# Nanobody substitutions against a phage protein

The target was a phage protein from Bacillota.

Target sequence: MTTQKPTISGQTQSGFKYVLKKKDLNNFELFEALSELQDNPLLLPKVVLLLLGCEQKKMLYDHVREKDGTVPIEKIEKEITDIFKQVKEIKN

Starting nanobody, numbered sequentially along the chain: EVQLQASGGGLVQAGGSLRLSCAASRSISIFQPFGWYRQAPGKQRELVASIIGYDDTDYPDSVKGRFAISRDNAENTVYLQMNSLKPEDTAVYYCNTEISGTYEFWGQGTQVTVSS

Computed backbone of the complex, before any changes:
């Protein structure tokens, strides 16, 4: 029992349940996208994909989708913020 | 890749105020948590303020109501406003950020000394 689990799971404040692969958190392409995101907001969908993968990205969009079908950018940002906040708390 | 430069420390009398700055060498996204930590001689480093997103802040009880963390994304800078300072706030203060929970970056410390 000396090996670390390969995944981190949690739930955002809004109730979105997620599972992250630790290898994805250690992915240099995620690092690069995050480091450029402030200057290039068009990278936000790439950050979501690299963090969550295709299936969970779709689940996230559906989780925050409004009745009229729109996926609000600010809600996506809040969900991703909550995830990174919890990742920080896990590492202490 | 990311270098942090902390400044603003100094000597103040009890009850005084200081504002610390932490300038990042590159743009910092809202998904990167930022923290201010302090370490007094013989004690463990402790978190005194954190921010993620635009304004999601946290403070330990020992400084709550006296310290305020804020960020200026246009200047890639995070601030710590310290009010009502006490001698027990004397410590070296460090700023920190991380990317994706994996890549940690620390600034050099800035000394804060609060005289009675």
């Amino acid at each position: 029992m000396t090996t670390q689990k390969p995944t981190i799971s949690g739930q955002t404040q809004s109730g979105f349940k997620y599972v992250l692969k630790k290898k994805d958190l250690n992915n240099f392409e995620l690092f690069e996208a995050l480091s450029e995101l402030q200057d290039n907001p068009l990278l936000l969908p790439k950050v979501v994909l690299l963090l969550l993968g295709c299936e969970q990205k779709k689940m996230l969009y559906d989780h925050v989708r409004e009745k009229d079908g729109t996926v609000p950018i600010e809600k996506i940002e809040k969900e991703i913020t909550d995830i990174f906040k919890q990742v920080k708390e896990i590492k202490n | 890749e990311v270098q942090l430069q902390a400044s603003g420390g100094g000597l103040v009398q009890a009850g005084g105020s200081l504002r610390l700055s932490c300038a990042a060498s590159r743009s910092i996204s809202i998904f990167q948590p930022f923290g201010w930590y302090r370490q007094a001689p013989g004690k463990q480093r402790e978190l005194v303020a954190s921010i993620i997103g635009y304004d999601d802040t946290d403070y330990p009880d020992s400084v709550k109501g006296r310290f305020a963390i804020s960020r200026d994304n246009a200047e890639n800078t995070v601030y710590l406003q310290m009010n009502s300072l006490k001698p027990e706030d004397t410590a070296v203060y460090y700023c920190n950020t991380e990317i994706s929970g994996t890549y940690e970056f620390w600034g050099q410390g800035t000394q804060v000394t609060v005289s009675s």

All structures and outcomes here are a model's predictions, plausible but not verified by experiment.

## Round 1: D56G+D58A

Both of these binder CDR2 aspartates formed salt bridges with target K85, though each also lay near an acidic residue. With D56G+D58A, the modelled complex seemed more loosely bound than the start. Neither replacement kept a steady contact, suggesting that pairing with the lysine had outweighed the nearby repulsion.

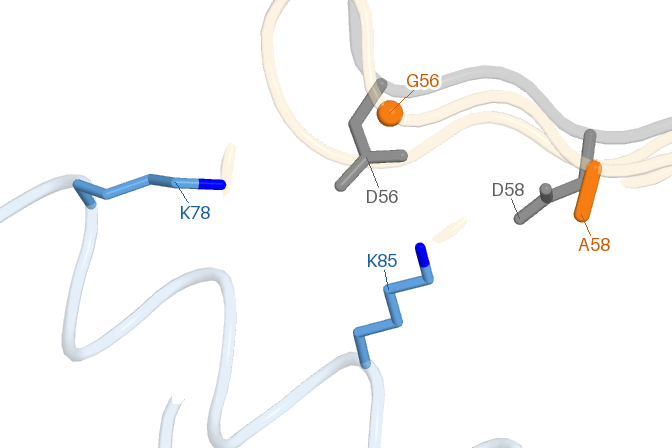
D56G+D58A near target K78 and K85, with old side chains gray, new ones orange and target residues blue. Dashes in these pictures mark polar contacts in a single prediction; the text counts only contacts that most of the models share.

## Round 2: E98W+S100Y

In CDR3, binder E98 formed a salt bridge with target K88, while S100 hydrogen-bonded to the target's L25 backbone and touched L30. Relative to the running best, still the start, E98W+S100Y was predicted to strongly disfavor complex formation. Both rings found broad packing, W98 against target V87, K88 and K91, and Y100 against a hydrophobic patch including L34 and F84. That apparently could not replace the original polar interactions.

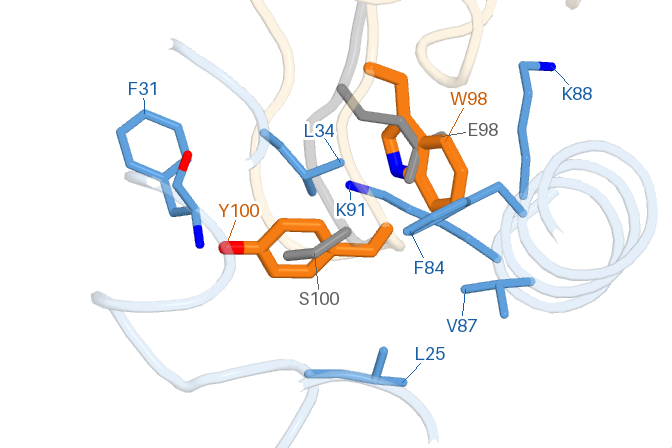
E98W+S100Y with target L25, F31, L34, F84 and K88.

## Round 3: I99S+T102Y

Binder I99, in CDR3, rested on target F31 and L34, and T102 touched target N26 and hydrogen-bonded to the L25 backbone. I99S+T102Y made predicted binding stronger, and became the running best. S99 kept only the F31 contact, while Y102 lay against L25 and N26. The ring may have covered that surface better, but neither substitution was tested alone.

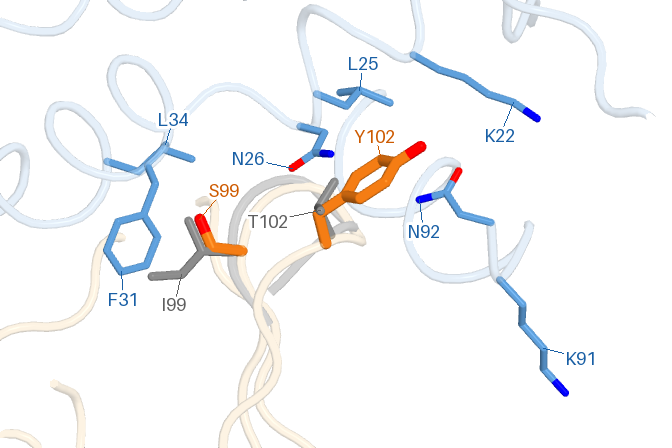
I99S+T102Y with target L25, N26, F31 and L34.

## Round 4: I30L+G35R

In CDR1, binder I30 leaned on target E77, while G35 had no steady contact. With I30L+G35R, the modelled complex seemed far more loosely bound. No reliable pose emerged. A long, charged arginine in place of glycine may have disturbed the nanobody itself, though the leucine could also have mattered.

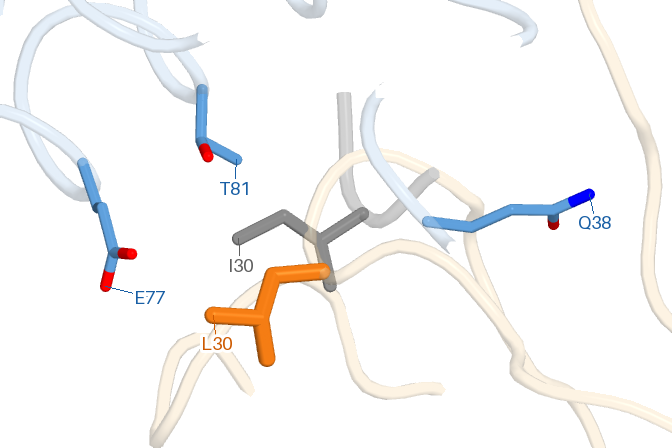
I30L with target Q38, E77 and T81.

## Round 5: Y102R

Binder Y102 lay against target L25 and N26. Relative to the running best, Y102R was predicted to strongly disfavor complex formation. Arginine kept both contacts and added a hydrogen bond to N26, while binder Y103 lost its own bond to that residue. Since other contacts were also gained, this hardly explained so large a drop. The site may prefer an uncharged side chain.

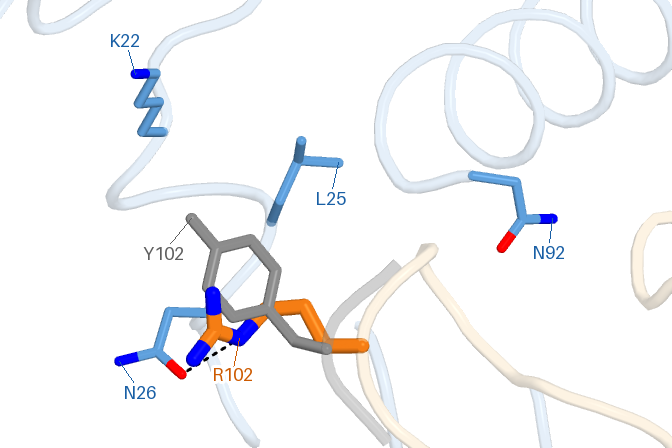
Y102R with target K22, L25 and N26.

## Round 6: F31L+F105Q

Binder F31, in CDR1, nestled among target L34, L37, L44, E77, I80, T81 and F84. In CDR3, binder F105 touched the target's own F31. F31L+F105Q made predicted binding much weaker. The model could not place the binder with confidence, plausibly because a smaller leucine and a polar glutamine gave up too much hydrophobic packing.

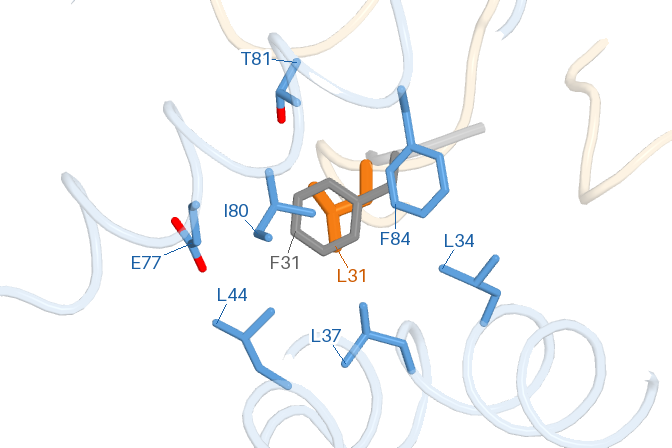
F31L with target L34, L37, L44, I80 and F84.

## Round 7: P33F

Binder P33, in CDR1, touched target K88. With P33F, the modelled complex seemed more tightly bound, and this design became the running best. F33 reached both K85 and K88, whose long hydrocarbon stems can pack against a ring. Binder S29 gained a hydrogen bond to the target's L34 backbone, and binder Q32 settled against L34, so removing proline may also have let the loop adjust. Binder D58 lost its salt bridge.

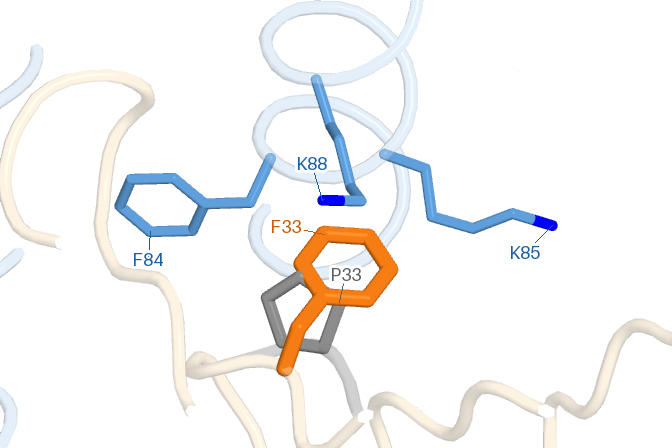
P33F with target F84, K85 and K88.

## Round 8: I28L+S100Y

Binder I28, in CDR1, only grazed target Q38, while S100 bonded to the target's L25 backbone and touched L25 and F84. Relative to the running best, I28L+S100Y was predicted to strongly disfavor complex formation. L28 remained peripheral. Y100 met target L34 and F84 but lost the backbone bond, and binder S29 and Q32 lost hydrogen bonds too. Together with round 2, this suggested that position 100 had little room for a ring.

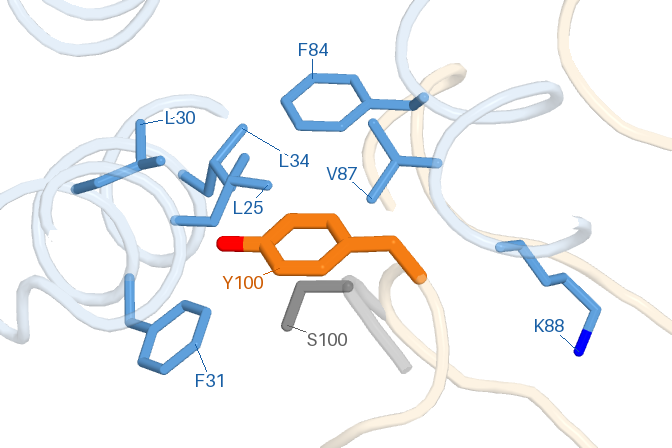
S100Y with target L25, L34 and F84.

## Round 9: F33Y+I52F

Binder F33 lay along target K85 and K88, and I52, in CDR2, touched target T81 and K85. F33Y+I52F made predicted binding weaker. Y33 kept only K88, while F52 left T81 and contacted F84, K85 and K88. The two rings may have competed for the same lysines.

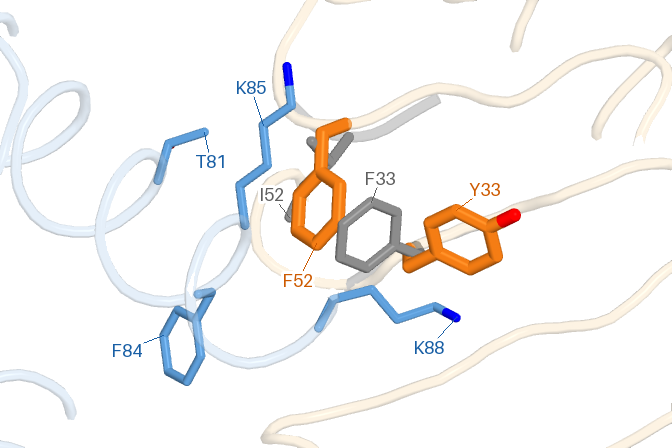
F33Y+I52F with target T81, F84, K85 and K88.

## Round 10: R26K+Q32K

In CDR1, binder R26 brushed target F31, while Q32 packed against target L34 and hydrogen-bonded to S35. With R26K+Q32K, the modelled complex seemed far more loosely bound. No dependable pose was found. R26K conserved charge, so the likelier cause was replacing a well-placed neutral amide with a charge beside a leucine.

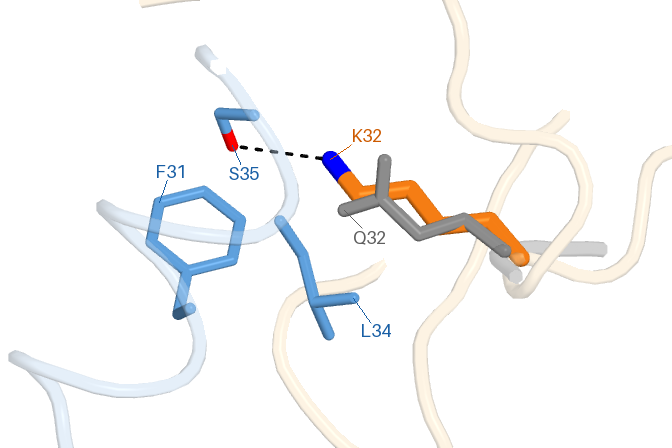
Q32K with target F31, L34 and S35.

## Round 11: F31Y+I52M

Binder F31 occupied the largely hydrophobic pocket around target L37 and I80, and I52 touched target T81 and K85. Relative to the running best, F31Y+I52M was predicted to disfavor complex formation. Y31 kept the same neighbors, M52 traded T81 for F84, and binder F33 lost contact with K85. Burying a hydroxyl may have been costly, or flexible methionine may have fitted less well.

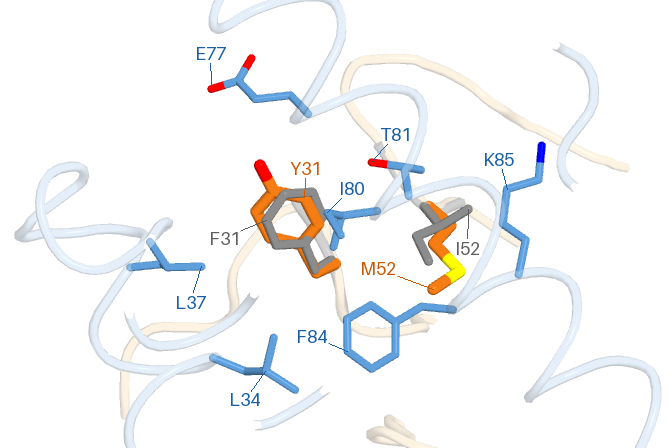
F31Y+I52M with target L34, L37, I80, T81, F84 and K85.

## Round 12: I52M+S99N

Binder I52 rested on target T81 and K85, and S99 on target F31. I52M+S99N made predicted binding much weaker. M52 added target F84, but N99 made only glancing contacts and the pose shifted. Binder F31 and Q32 both left target L34, a loss that new CDR2 salt bridges apparently did not offset.

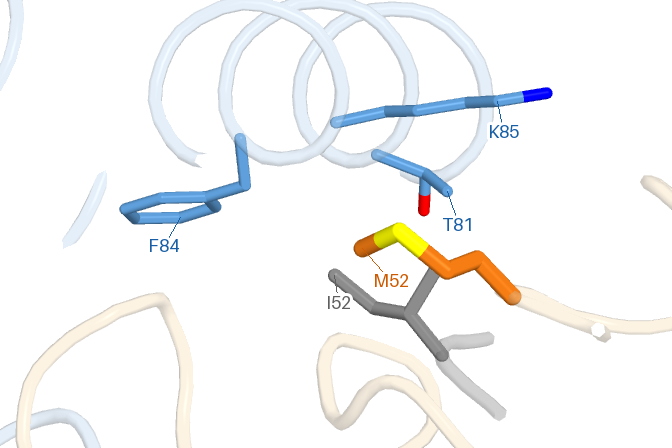
I52M with target T81, F84 and K85.

## Round 13: I28G+Y54D

Binder I28 lay at the edge of target Q38, and Y54, in CDR2, hydrogen-bonded to target E77. With I28G+Y54D, the modelled complex seemed far more loosely bound. The binder had no convincing placement. Aspartate would be expected to repel E77, and glycine may have loosened CDR1.

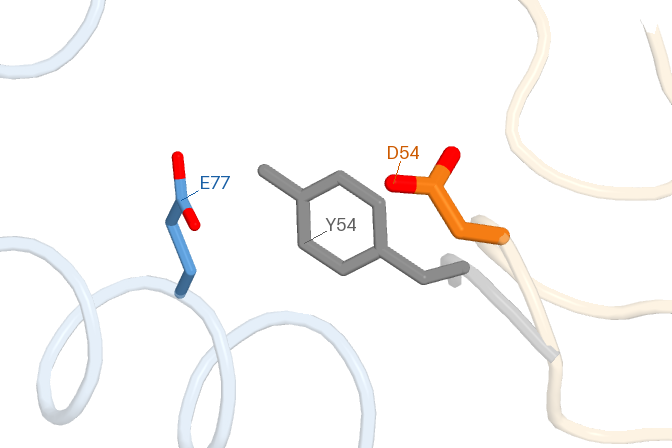
Y54D with target E77.

## Round 14: S99T+Y103L

Binder S99 touched target F31. In the same loop, Y103 covered target N26, N27, F28 and F31, hydrogen-bonding to N26 and the backbones of N27 and F28. Relative to the running best, S99T+Y103L was predicted to strongly disfavor complex formation. T99 added target F84, but L103 retained only F31. Leucine has no hydroxyl, and the lost hydrogen bonds probably mattered most.

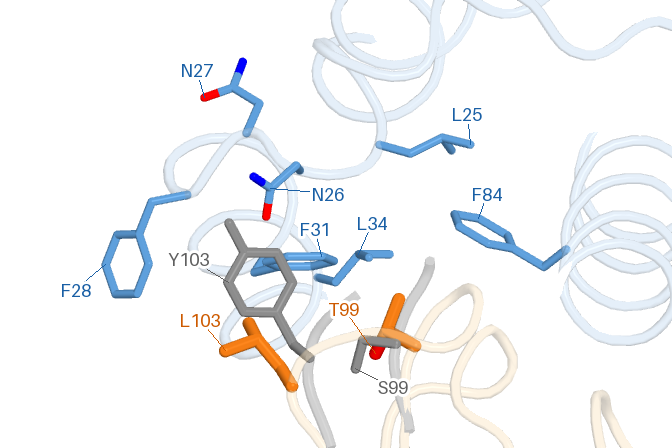
S99T+Y103L with target N26, N27, F28, F31 and F84.

## Round 15: S29Y+G101K

Binder S29 bonded to the target's L34 backbone and touched Q38, while G101, in CDR3, skimmed target V87 and K91. S29Y+G101K made predicted binding much weaker. The pose became uncertain. Tyrosine may have been too large so near the target helix, and the new lysine may have repelled K91.

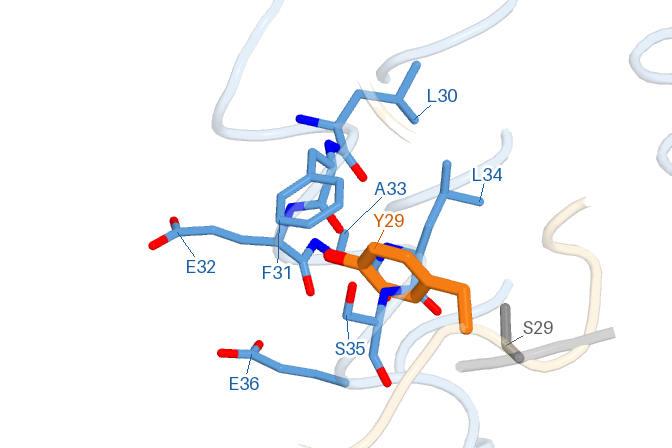
S29Y with target F31, L34 and S35.

## Round 16: Y102D

Binder Y102 covered target L25 and N26. With Y102D, the modelled complex seemed far more loosely bound. No trustworthy pose remained. Since arginine had also fared badly, neither charge seemed able to replace the ring's packing against the leucine.

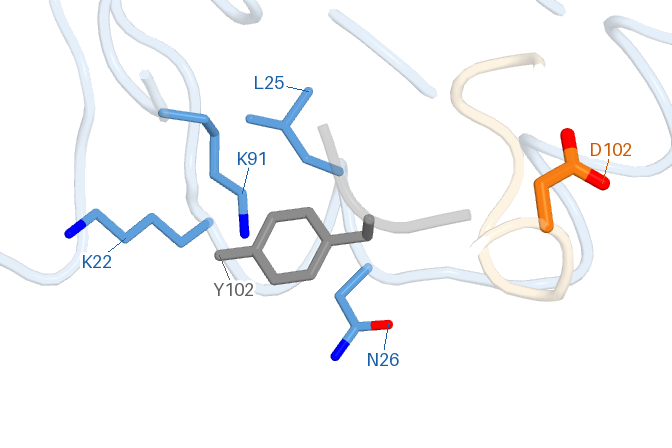
Y102D with target K22, L25, N26 and K91.

## The final design

The best design came from round 7 and carried P33F+I99S+T102Y. It was predicted to bind far better than the start, with a confidently modelled interface.

Final sequence: EVQLQASGGGLVQAGGSLRLSCAASRSISIFQFFGWYRQAPGKQRELVASIIGYDDTDYPDSVKGRFAISRDNAENTVYLQMNSLKPEDTAVYYCNTESSGYYEFWGQGTQVTVSS

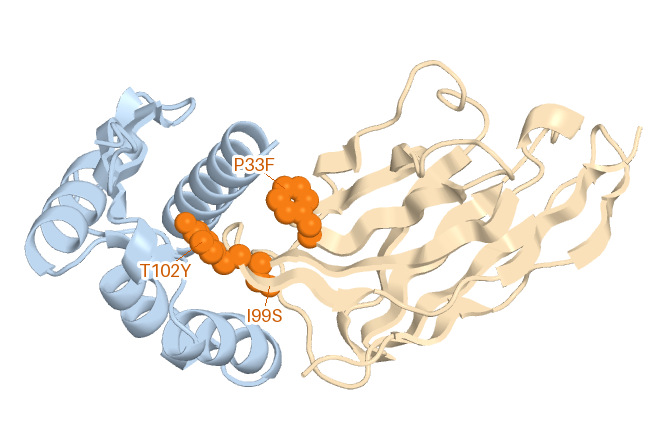
The final complex, with the target pale blue, the binder pale orange and side chains that differ from the start as orange spheres.

## What this target wants from a binder

The predictions favored aromatic side chains at four binder positions: F31 in the hydrophobic pocket, F33 along target K85 and K88, Y102 against target L25 and N26, and Y103 bonding to target residues 26 to 28. Single substitutions supported the choices at 33 and 102, while the remaining evidence came from pairs.

Around these rings, the predictions favored small serines at binder positions 29, 99 and 100, isoleucine at 52, and F105 against target F31. They also favored complementary polar partners: binder Q32 for target S35, Y54 for E77, D56 for K85 and E98 for K88.

The changes to avoid, according to the model, were either charge at binder position 102 and, less certainly, bulk at 29 or 100, an acid facing target E77, and lysine at 32 or 101. Extra contacts alone did not ensure better predicted binding, particularly when they came at the expense of existing hydrogen bonds.